# Mutations in a minibinder directed at Vibrio flavodoxin

The binder covers a mostly helical surface of flavodoxin from an unclassified Vibrio, where a helix near the start of the target chain lies beside one near its end. Nonpolar side chains share this surface with charged and polar ones.

Target sequence: MENVAVFYASDSGSTEKVAALIAQQFSTESHDIADADIEELEEYDLIVLGTPTINDGEIQSDWGYVLQELEDLSLSNTKVAVFGLGDQIDFPDTFVDGMADLANACKDAGATIIGRWPSSGYQYSESRAEDQGEFIGLAIDVDRQADLTQERVIKWTEQLKGALAA

Starting binder, 64 residues: QRPPTAAEYKKIFFYVFFNGDDDGGFFENEEALFEAYKEAIEEAGFEVPEETEAYFEKYWSQFR

Computed backbone of the complex, before any changes:
């Protein structure tokens, strides 16, 4: 049985709520990274990591505090999926940039990144998380597209389950 | 003043769900979420007719 966990950092609570929906799809719990020992991330077959983007493209501060430790983990037998929250209208040049930092740190730790997501259906200008029409993870905008969030989570988590089974 | 359309009911529900004031547990207090939902409908300029509860239950049930 695949062992899955969800870790998030959240300033306003929106990322926490998305993390809870994702955890529900896997029948697991979500964890605030501020309350976790970073070494716990090594214990899972799949970790799902979530962050808002703050300021001009910065990752949320709780994640920022542990990024060096994260990239120093041993994740060579671990799959990692990331999701990011952003406002594509108010911050169009840095949309969901923070999840790129999570994915890169996990790659440096040896992880296999799964869960790329099409960039179609969004109205941003630039994102560090996007390459050739795909985000490195799930992009969520609860300010502009809140009513699309649940269906995006369901579709994305079904894709993750398929990747785990492969 | 009119009631919301079905599309407006849906947009307001998910906006409130993801952006509403949360004292640590939106899963723990369905009644508080319903009150916030009705308040958001009024703040958007709509009536809150009796059918509002049915729309709330429709969307809330997807999280059970």
């Amino acid at each position: 049985m695949e062992n899955v966990a969800v870790f998030y950092a959240s300033d306003s609570g929106s990322t926490e709520k998305v993390a809870a929906l994702i955890a529900q799809q896997f029948s697991t719990e979500s964890h605030d990274i501020a309350d976790a020992d970073i070494e716990e991330l090594e214990e899972y077959d799949l970790i799902v990591l979530g962050t808002p983007t703050i300021n001009d493209g910065e990752i949320q501060s709780d994640w920022g505090y542990v990024l060096q430790e994260l990239e120093d983990l041993s994740l060579s037998n671990t799959k990692v999926a990331v999701f990011g929250l952003g406002d594509q209208i108010d911050f169009p040049d840095t949309f969901v940039d923070g999840m790129a930092d999570l994915a890169n740190a996990c790659k440096d730790a040896g992880a296999t990144i799964i869960g790329r997501w099409p960039s179609s259906g969004y109205q941003y200008s630039e994102s560090r998380a996007e390459d050739q029409g795909e985000f490195i993870g799930l992009a969520i905008d609860v300010d502009r597209q809140a009513d699309l969030t649940q269906e995006r989570v369901i579709k994305w988590t079904e894709q993750l389950k398929g990747a785990l089974a492969a | 003043q009119r009631p919301p359309t079905a599309a407006e009911y849906k947009k307001i529900f998910f906006y409130v769900f993801f952006n509403g004031d949360d004292d640590g547990g939106f899963f723990e207090n369905e009644e508080a979420l319903f009150e916030a939902y009705k308040e958001a409908i009024e703040e958007a300029g709509f009536e809150v007719p009796e059918e509002t509860e049915a729309y709330f239950e429709k969307y809330w049930s997807q999280f059970r």

All structures and effects on binding described here are computed predictions, not measurements.

Initially, the binder's first helix sets Lys10, Lys11 and Phe14 against target Asp147, and Phe18 among target Lys17, Val18, Val142 and Thr149. The following loop and the third helix add further contacts. Each variant is made from, and compared with, the best design so far, called the reference.

## p.Phe63Leu

Here p.Phe63Leu raises predicted binding. In the binder's third helix, phenylalanine rests against target Leu21 and makes a backbone hydrogen bond to target Gln24. Leucine keeps only the Leu21 contact, and may fit there more easily. Elsewhere, binder Gly24 replaces Phe17 and Gly20 in hydrogen bonding to target Lys17, and binder Phe26 meets target Glu16. This variant becomes the reference.

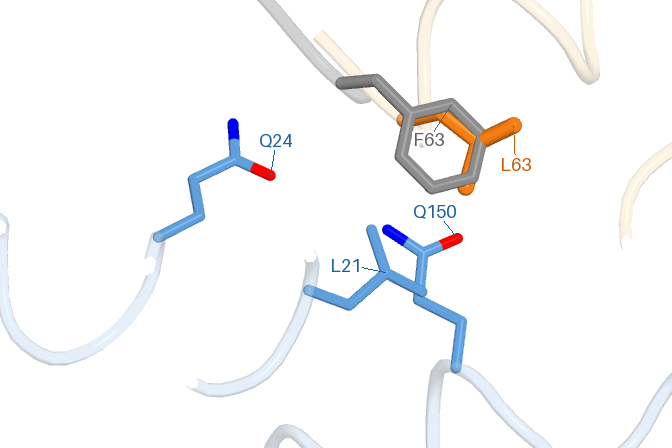
Binder p.Phe63Leu, with the old side chain gray, the new one orange, and target Leu21, Gln24 and Gln150 blue. Only one of the repeated predictions is pictured each time, with dashes for its possible hydrogen bonds; only those that persist from model to model count as bonds in the text.

## p.Phe18Met

With p.Phe18Met, the modelled association with the target seems to deteriorate. Binder Phe18 lies among target Lys17, Val18, Leu21, Val142 and Thr149, with a backbone hydrogen bond to target Ser14. Methionine retains most of this but trades Val18 for Ala146. A flexible chain probably fills this largely nonpolar pocket less well than a ring, and Phe18 stays.

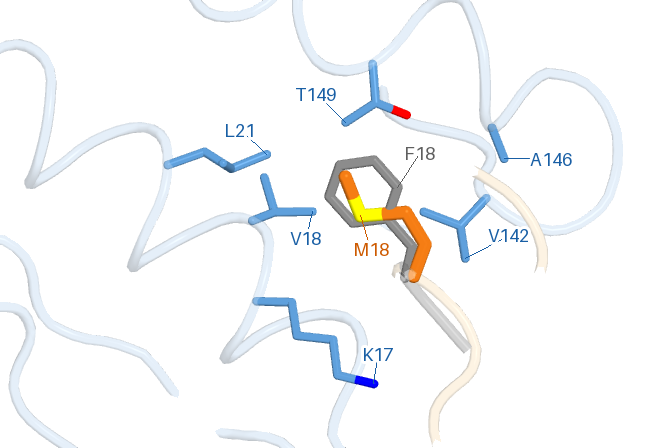
Binder p.Phe18Met among target Lys17, Val18, Leu21, Val142, Ala146 and Thr149.

## p.Phe14Thr/p.Asp23Asn/p.Phe26His/p.Leu63Ser

Computed against the reference, p.Phe14Thr/p.Asp23Asn/p.Phe26His/p.Leu63Ser is strongly negative for binding. Beforehand, binder Phe14 contacts target Ala146 and Asp147, Phe26 contacts target Glu16 and Lys17, Leu63 meets target Leu21, and Asp23 grazes target Ser12. The variant cannot be placed reliably and is dropped. Lost hydrophobic surface is a plausible cause, although no single mutation can be blamed.

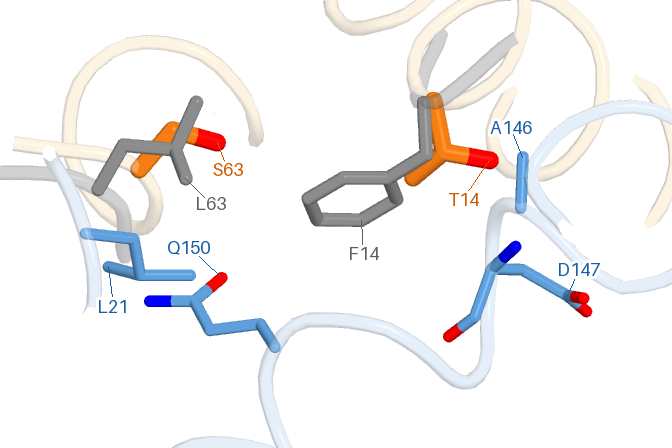
Binder p.Phe14Thr/p.Leu63Ser with target Leu21, Ala146, Asp147 and Gln150.

## p.Phe18Tyr

Following p.Phe18Tyr, the binder is expected to hold the target less tightly. Tyrosine keeps the contacts of phenylalanine except target Leu21. Binder Leu63 also loses Leu21, and binder Lys10 loses its salt bridge to target Glu151. The added hydroxyl may suit the pocket poorly and shift the binder. The reference stands.

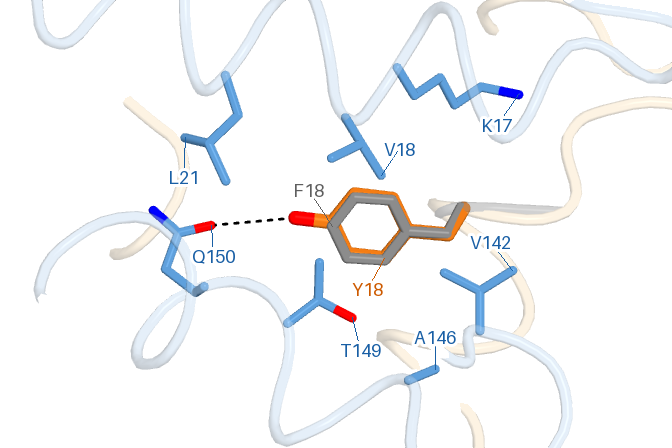
Binder p.Phe18Tyr among target residues including Lys17, Val18, Leu21, Val142 and Thr149.

## p.Phe18Glu

For this binder, p.Phe18Glu severely hinders predicted binding. The ring's pocket contacts give way to an uncertain arrangement, presumably because burying a carboxylate beside target Val18, Leu21 and Val142 is costly. The mutation is discarded.

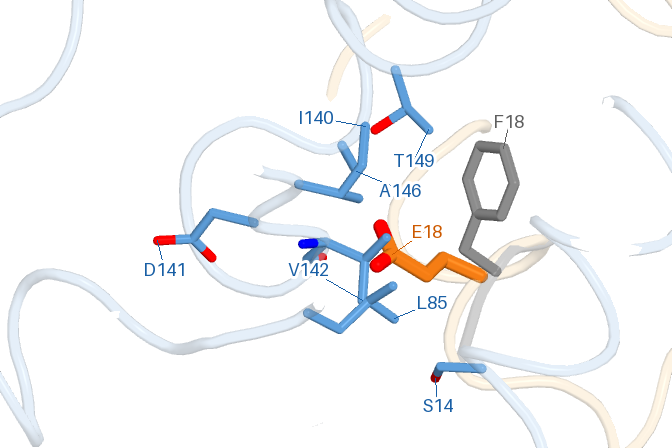
Binder p.Phe18Glu laid onto the earlier pose, near target residues including Ser14, Val142, Ala146 and Thr149.

## p.Lys11Arg

Here p.Lys11Arg keeps predicted binding roughly steady. Both side chains reach from the first helix to target Asp147, and both are long and positively charged, which may make them interchangeable beside an acidic residue. The reference keeps Lys11.

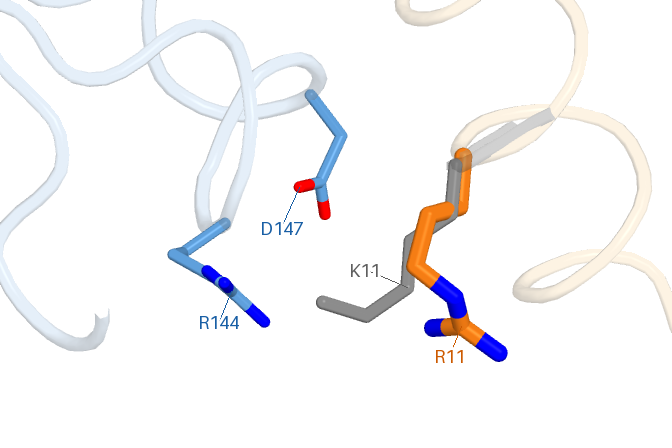
Binder p.Lys11Arg beside target Arg144 and Asp147.

## p.Phe18His/p.Phe26Leu/p.Leu63Glu/p.Arg64Lys

With p.Phe18His/p.Phe26Leu/p.Leu63Glu/p.Arg64Lys, the modelled association seems to deteriorate sharply. In the reference, Phe18 and Leu63 both touch target Leu21, Phe26 lies against target Glu16 and Lys17, and Arg64 only brushes target Gln24. No dependable complex emerges for the variant, which is set aside. The polar replacements at binder positions 18 and 63 are likely contributors, but their effects are not isolated.

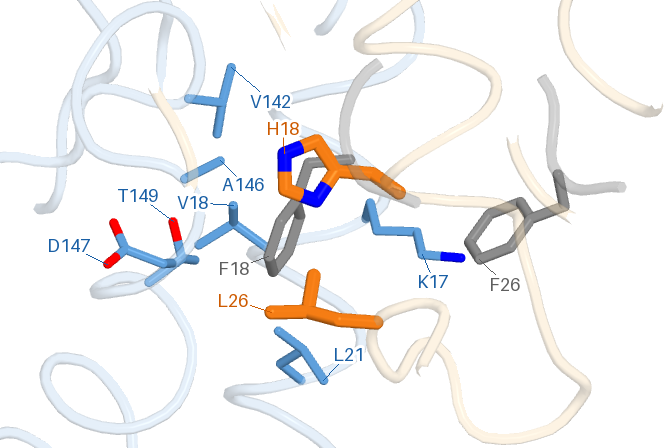
Binder p.Phe18His/p.Phe26Leu with target residues including Lys17, Val18, Leu21 and Val142.

## p.Phe14Val

The computed outcome of p.Phe14Val is strongly negative for binding relative to the reference. Binder Phe14, a helical turn from Phe18, covers target Ala146 and Asp147, whereas valine leaves the binder's placement unresolved. Hydrophobicity alone appears insufficient, perhaps because valine lacks the ring's reach and favors helices less. Phe14 is retained.

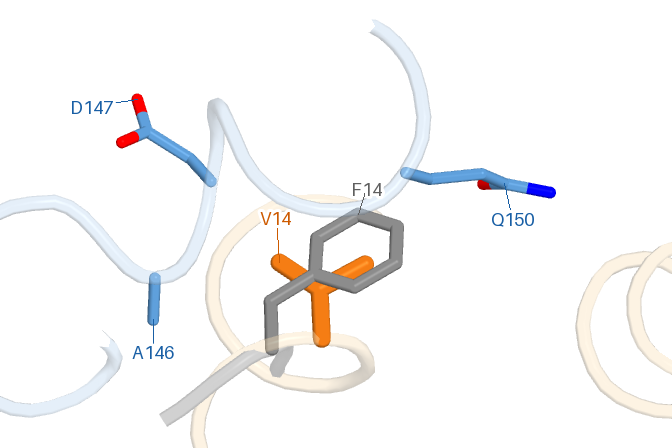
Binder p.Phe14Val opposite target Ala146, Asp147 and Gln150.

## p.Phe14Gln

Following p.Phe14Gln, the binder is predicted to bind far less tightly. No trustworthy arrangement replaces the ring's contacts with target Ala146 and Asp147. Glutamine is longer than valine and suits helices, so the two results together suggest a need for a broad nonpolar face. The reference is unchanged.

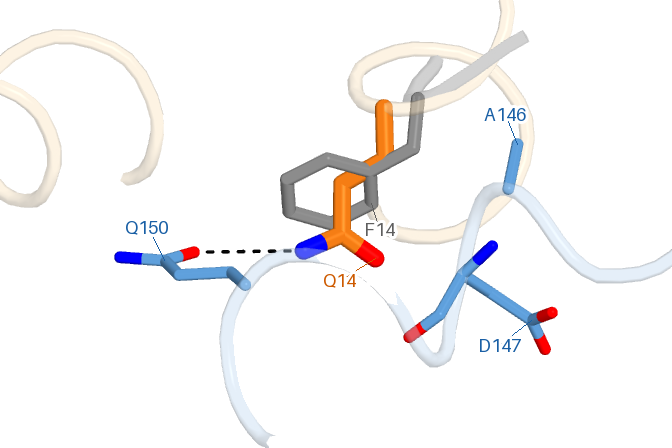
Binder p.Phe14Gln opposite target Ala146, Asp147 and Gln150.

## p.Asp23Arg

For this binder, p.Asp23Arg is predicted to be about binding-neutral. The loop aspartate scarcely reaches target Ser12, and arginine finds no lasting partner, which may explain the tolerance of reversed charge. A backbone hydrogen bond to target Lys17 passes from binder Gly24 to Phe17. The mutation is not carried forward.

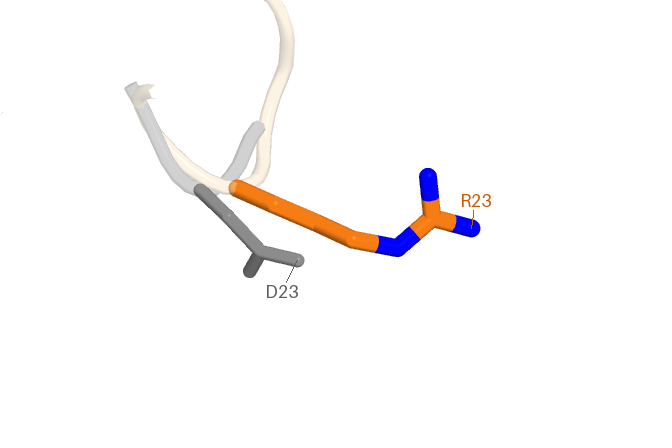
Binder p.Asp23Arg, with no target residue near enough to draw.

## p.Gly24Glu

Here p.Gly24Glu raises computed binding. The loop glycine's backbone hydrogen bond to target Lys17 disappears, and glutamate makes no persistent target contact. However, binder Phe17 and Gly20 regain backbone hydrogen bonds to Lys17, and binder Phe27 meets target Ala20. The benefit therefore looks indirect, possibly because replacing a flexible glycine reshapes the loop. This variant becomes the reference.

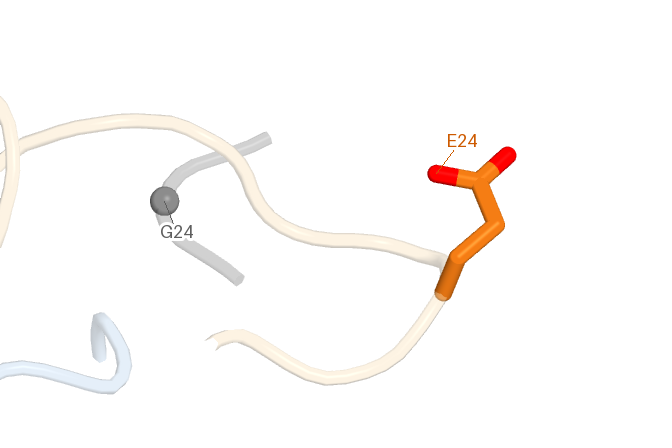
Binder p.Gly24Glu, with the old binder laid onto the new pose and no target residue near enough to draw.

## p.Leu63Phe

With p.Leu63Phe, the predicted association seems to deteriorate greatly. Binder Leu63 now has a backbone hydrogen bond to target Gln24 as well as its Leu21 contact. Restored phenylalanine keeps Leu21, lacks that bond and touches target Gln150. Leucine was also preferred earlier, when only phenylalanine made the bond, so side-chain shape is the more consistent explanation. Leu63 stays.

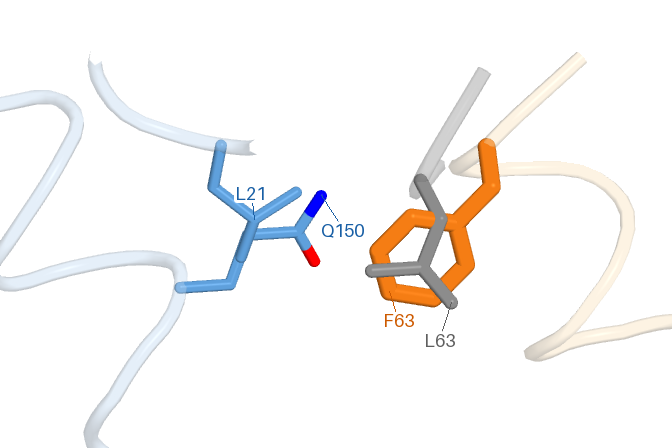
Binder p.Leu63Phe with target Leu21 and Gln150.

## p.Phe18Ser

Computed against the reference, p.Phe18Ser is heavily negative for binding. Phenylalanine spans the pocket from target Val18 to Val142, while the serine variant has no well-defined placement. A small polar side chain would probably leave that space unfilled. The mutation is rejected.

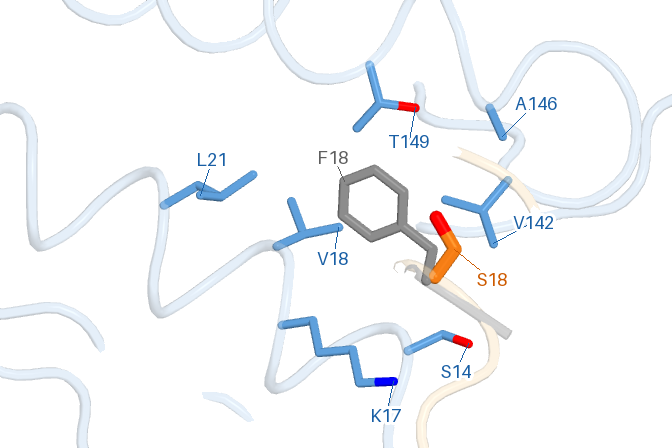
Binder p.Phe18Ser laid onto the earlier pose, among target residues including Ser14, Val18, Leu21 and Val142.

## p.Gly20Trp/p.Phe27Leu/p.Tyr37Phe/p.Tyr59Phe

Following p.Gly20Trp/p.Phe27Leu/p.Tyr37Phe/p.Tyr59Phe, the binder is expected to bind more tightly. In its loop, Trp20 preserves glycine's backbone hydrogen bond to target Lys17, and Leu27 keeps target Leu21 while giving up Ala20. Binder positions 37 and 59, in the second and third helices, have no stable target contact before or after. Binder Phe17 newly reaches Leu21, so closer nonpolar packing there may contribute, although no individual mutation can be credited. All four enter the reference.

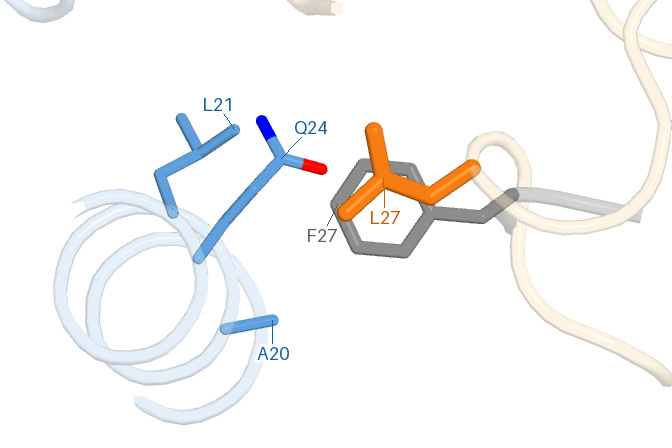
Binder p.Phe27Leu beside target Ala20, Leu21 and Gln24.

## p.Phe18Ile

For this binder, p.Phe18Ile greatly hinders modelled binding. The reference ring still occupies the pocket around target Val18, Leu21 and Val142, but isoleucine yields no reliable complex. Although nonpolar, its shorter, branched side chain probably cannot reproduce a flat ring's fit. Phe18 remains.

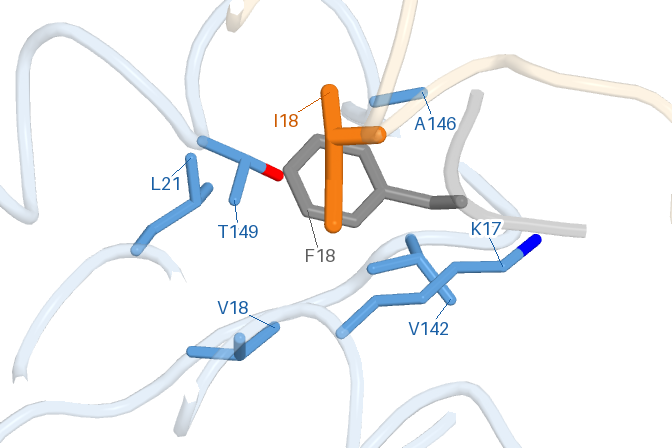
Binder p.Phe18Ile among target Lys17, Val18, Leu21, Val142, Ala146 and Thr149.

## p.Glu30Asp

Here p.Glu30Asp leaves predicted binding about level. Neither residue engages the target consistently from the second helix, and the charge is conserved, so the interface presumably changes little. The reference keeps Glu30.

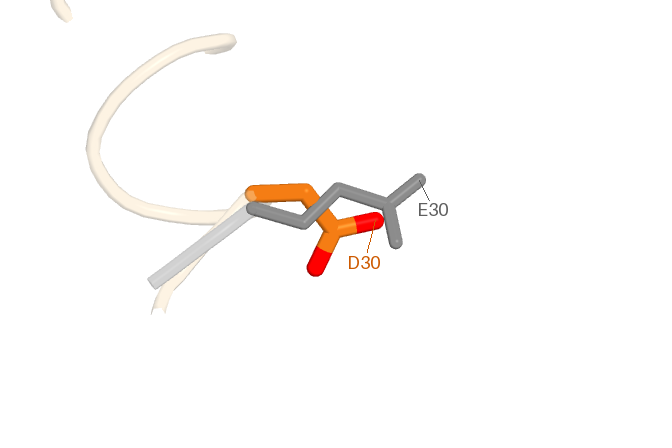
Binder p.Glu30Asp, with no target residue near enough to draw.

## The resulting design

The best design is p.Gly20Trp/p.Gly24Glu/p.Phe27Leu/p.Tyr37Phe/p.Tyr59Phe/p.Phe63Leu. Its predicted binding is far better than that of the starting binder, and its interface is modelled with confidence.

Final sequence: QRPPTAAEYKKIFFYVFFNWDDDEGFLENEEALFEAFKEAIEEAGFEVPEETEAYFEKFWSQLR

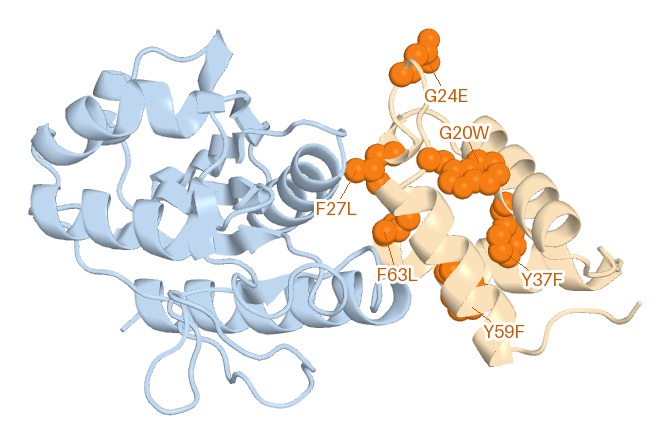
The final complex, with the target pale blue, the binder pale orange and side chains that differ from the start as orange spheres.

## What the target wants from a binder

The predictions favor phenylalanines at binder positions 14 and 18, the first covering target Ala146 and Asp147 and the second filling the pocket around target Val18, Leu21 and Val142. They also favor leucine over phenylalanine at binder position 63, where it joins Phe17 and Leu27 around target Leu21.

Polar contacts surround this core. Binder Lys10 and Lys11 form salt bridges with target Glu151 and Asp147, respectively, and arginine is tolerated at position 11. Hydrogen bonds link binder Asn19, Gln62 and Leu63 to target Val142, Gln150 and Gln24, in that order. The preferred loop has glutamate at position 24, with the backbones of binder residues 17 and 20 bonded to target Lys17. The single mutations at binder positions 23 and 30 matter little.

The predictions argue against smaller or polar residues at binder position 14 and against every replacement tried at position 18, where methionine and tyrosine are plainly worse and glutamate, serine and isoleucine far worse.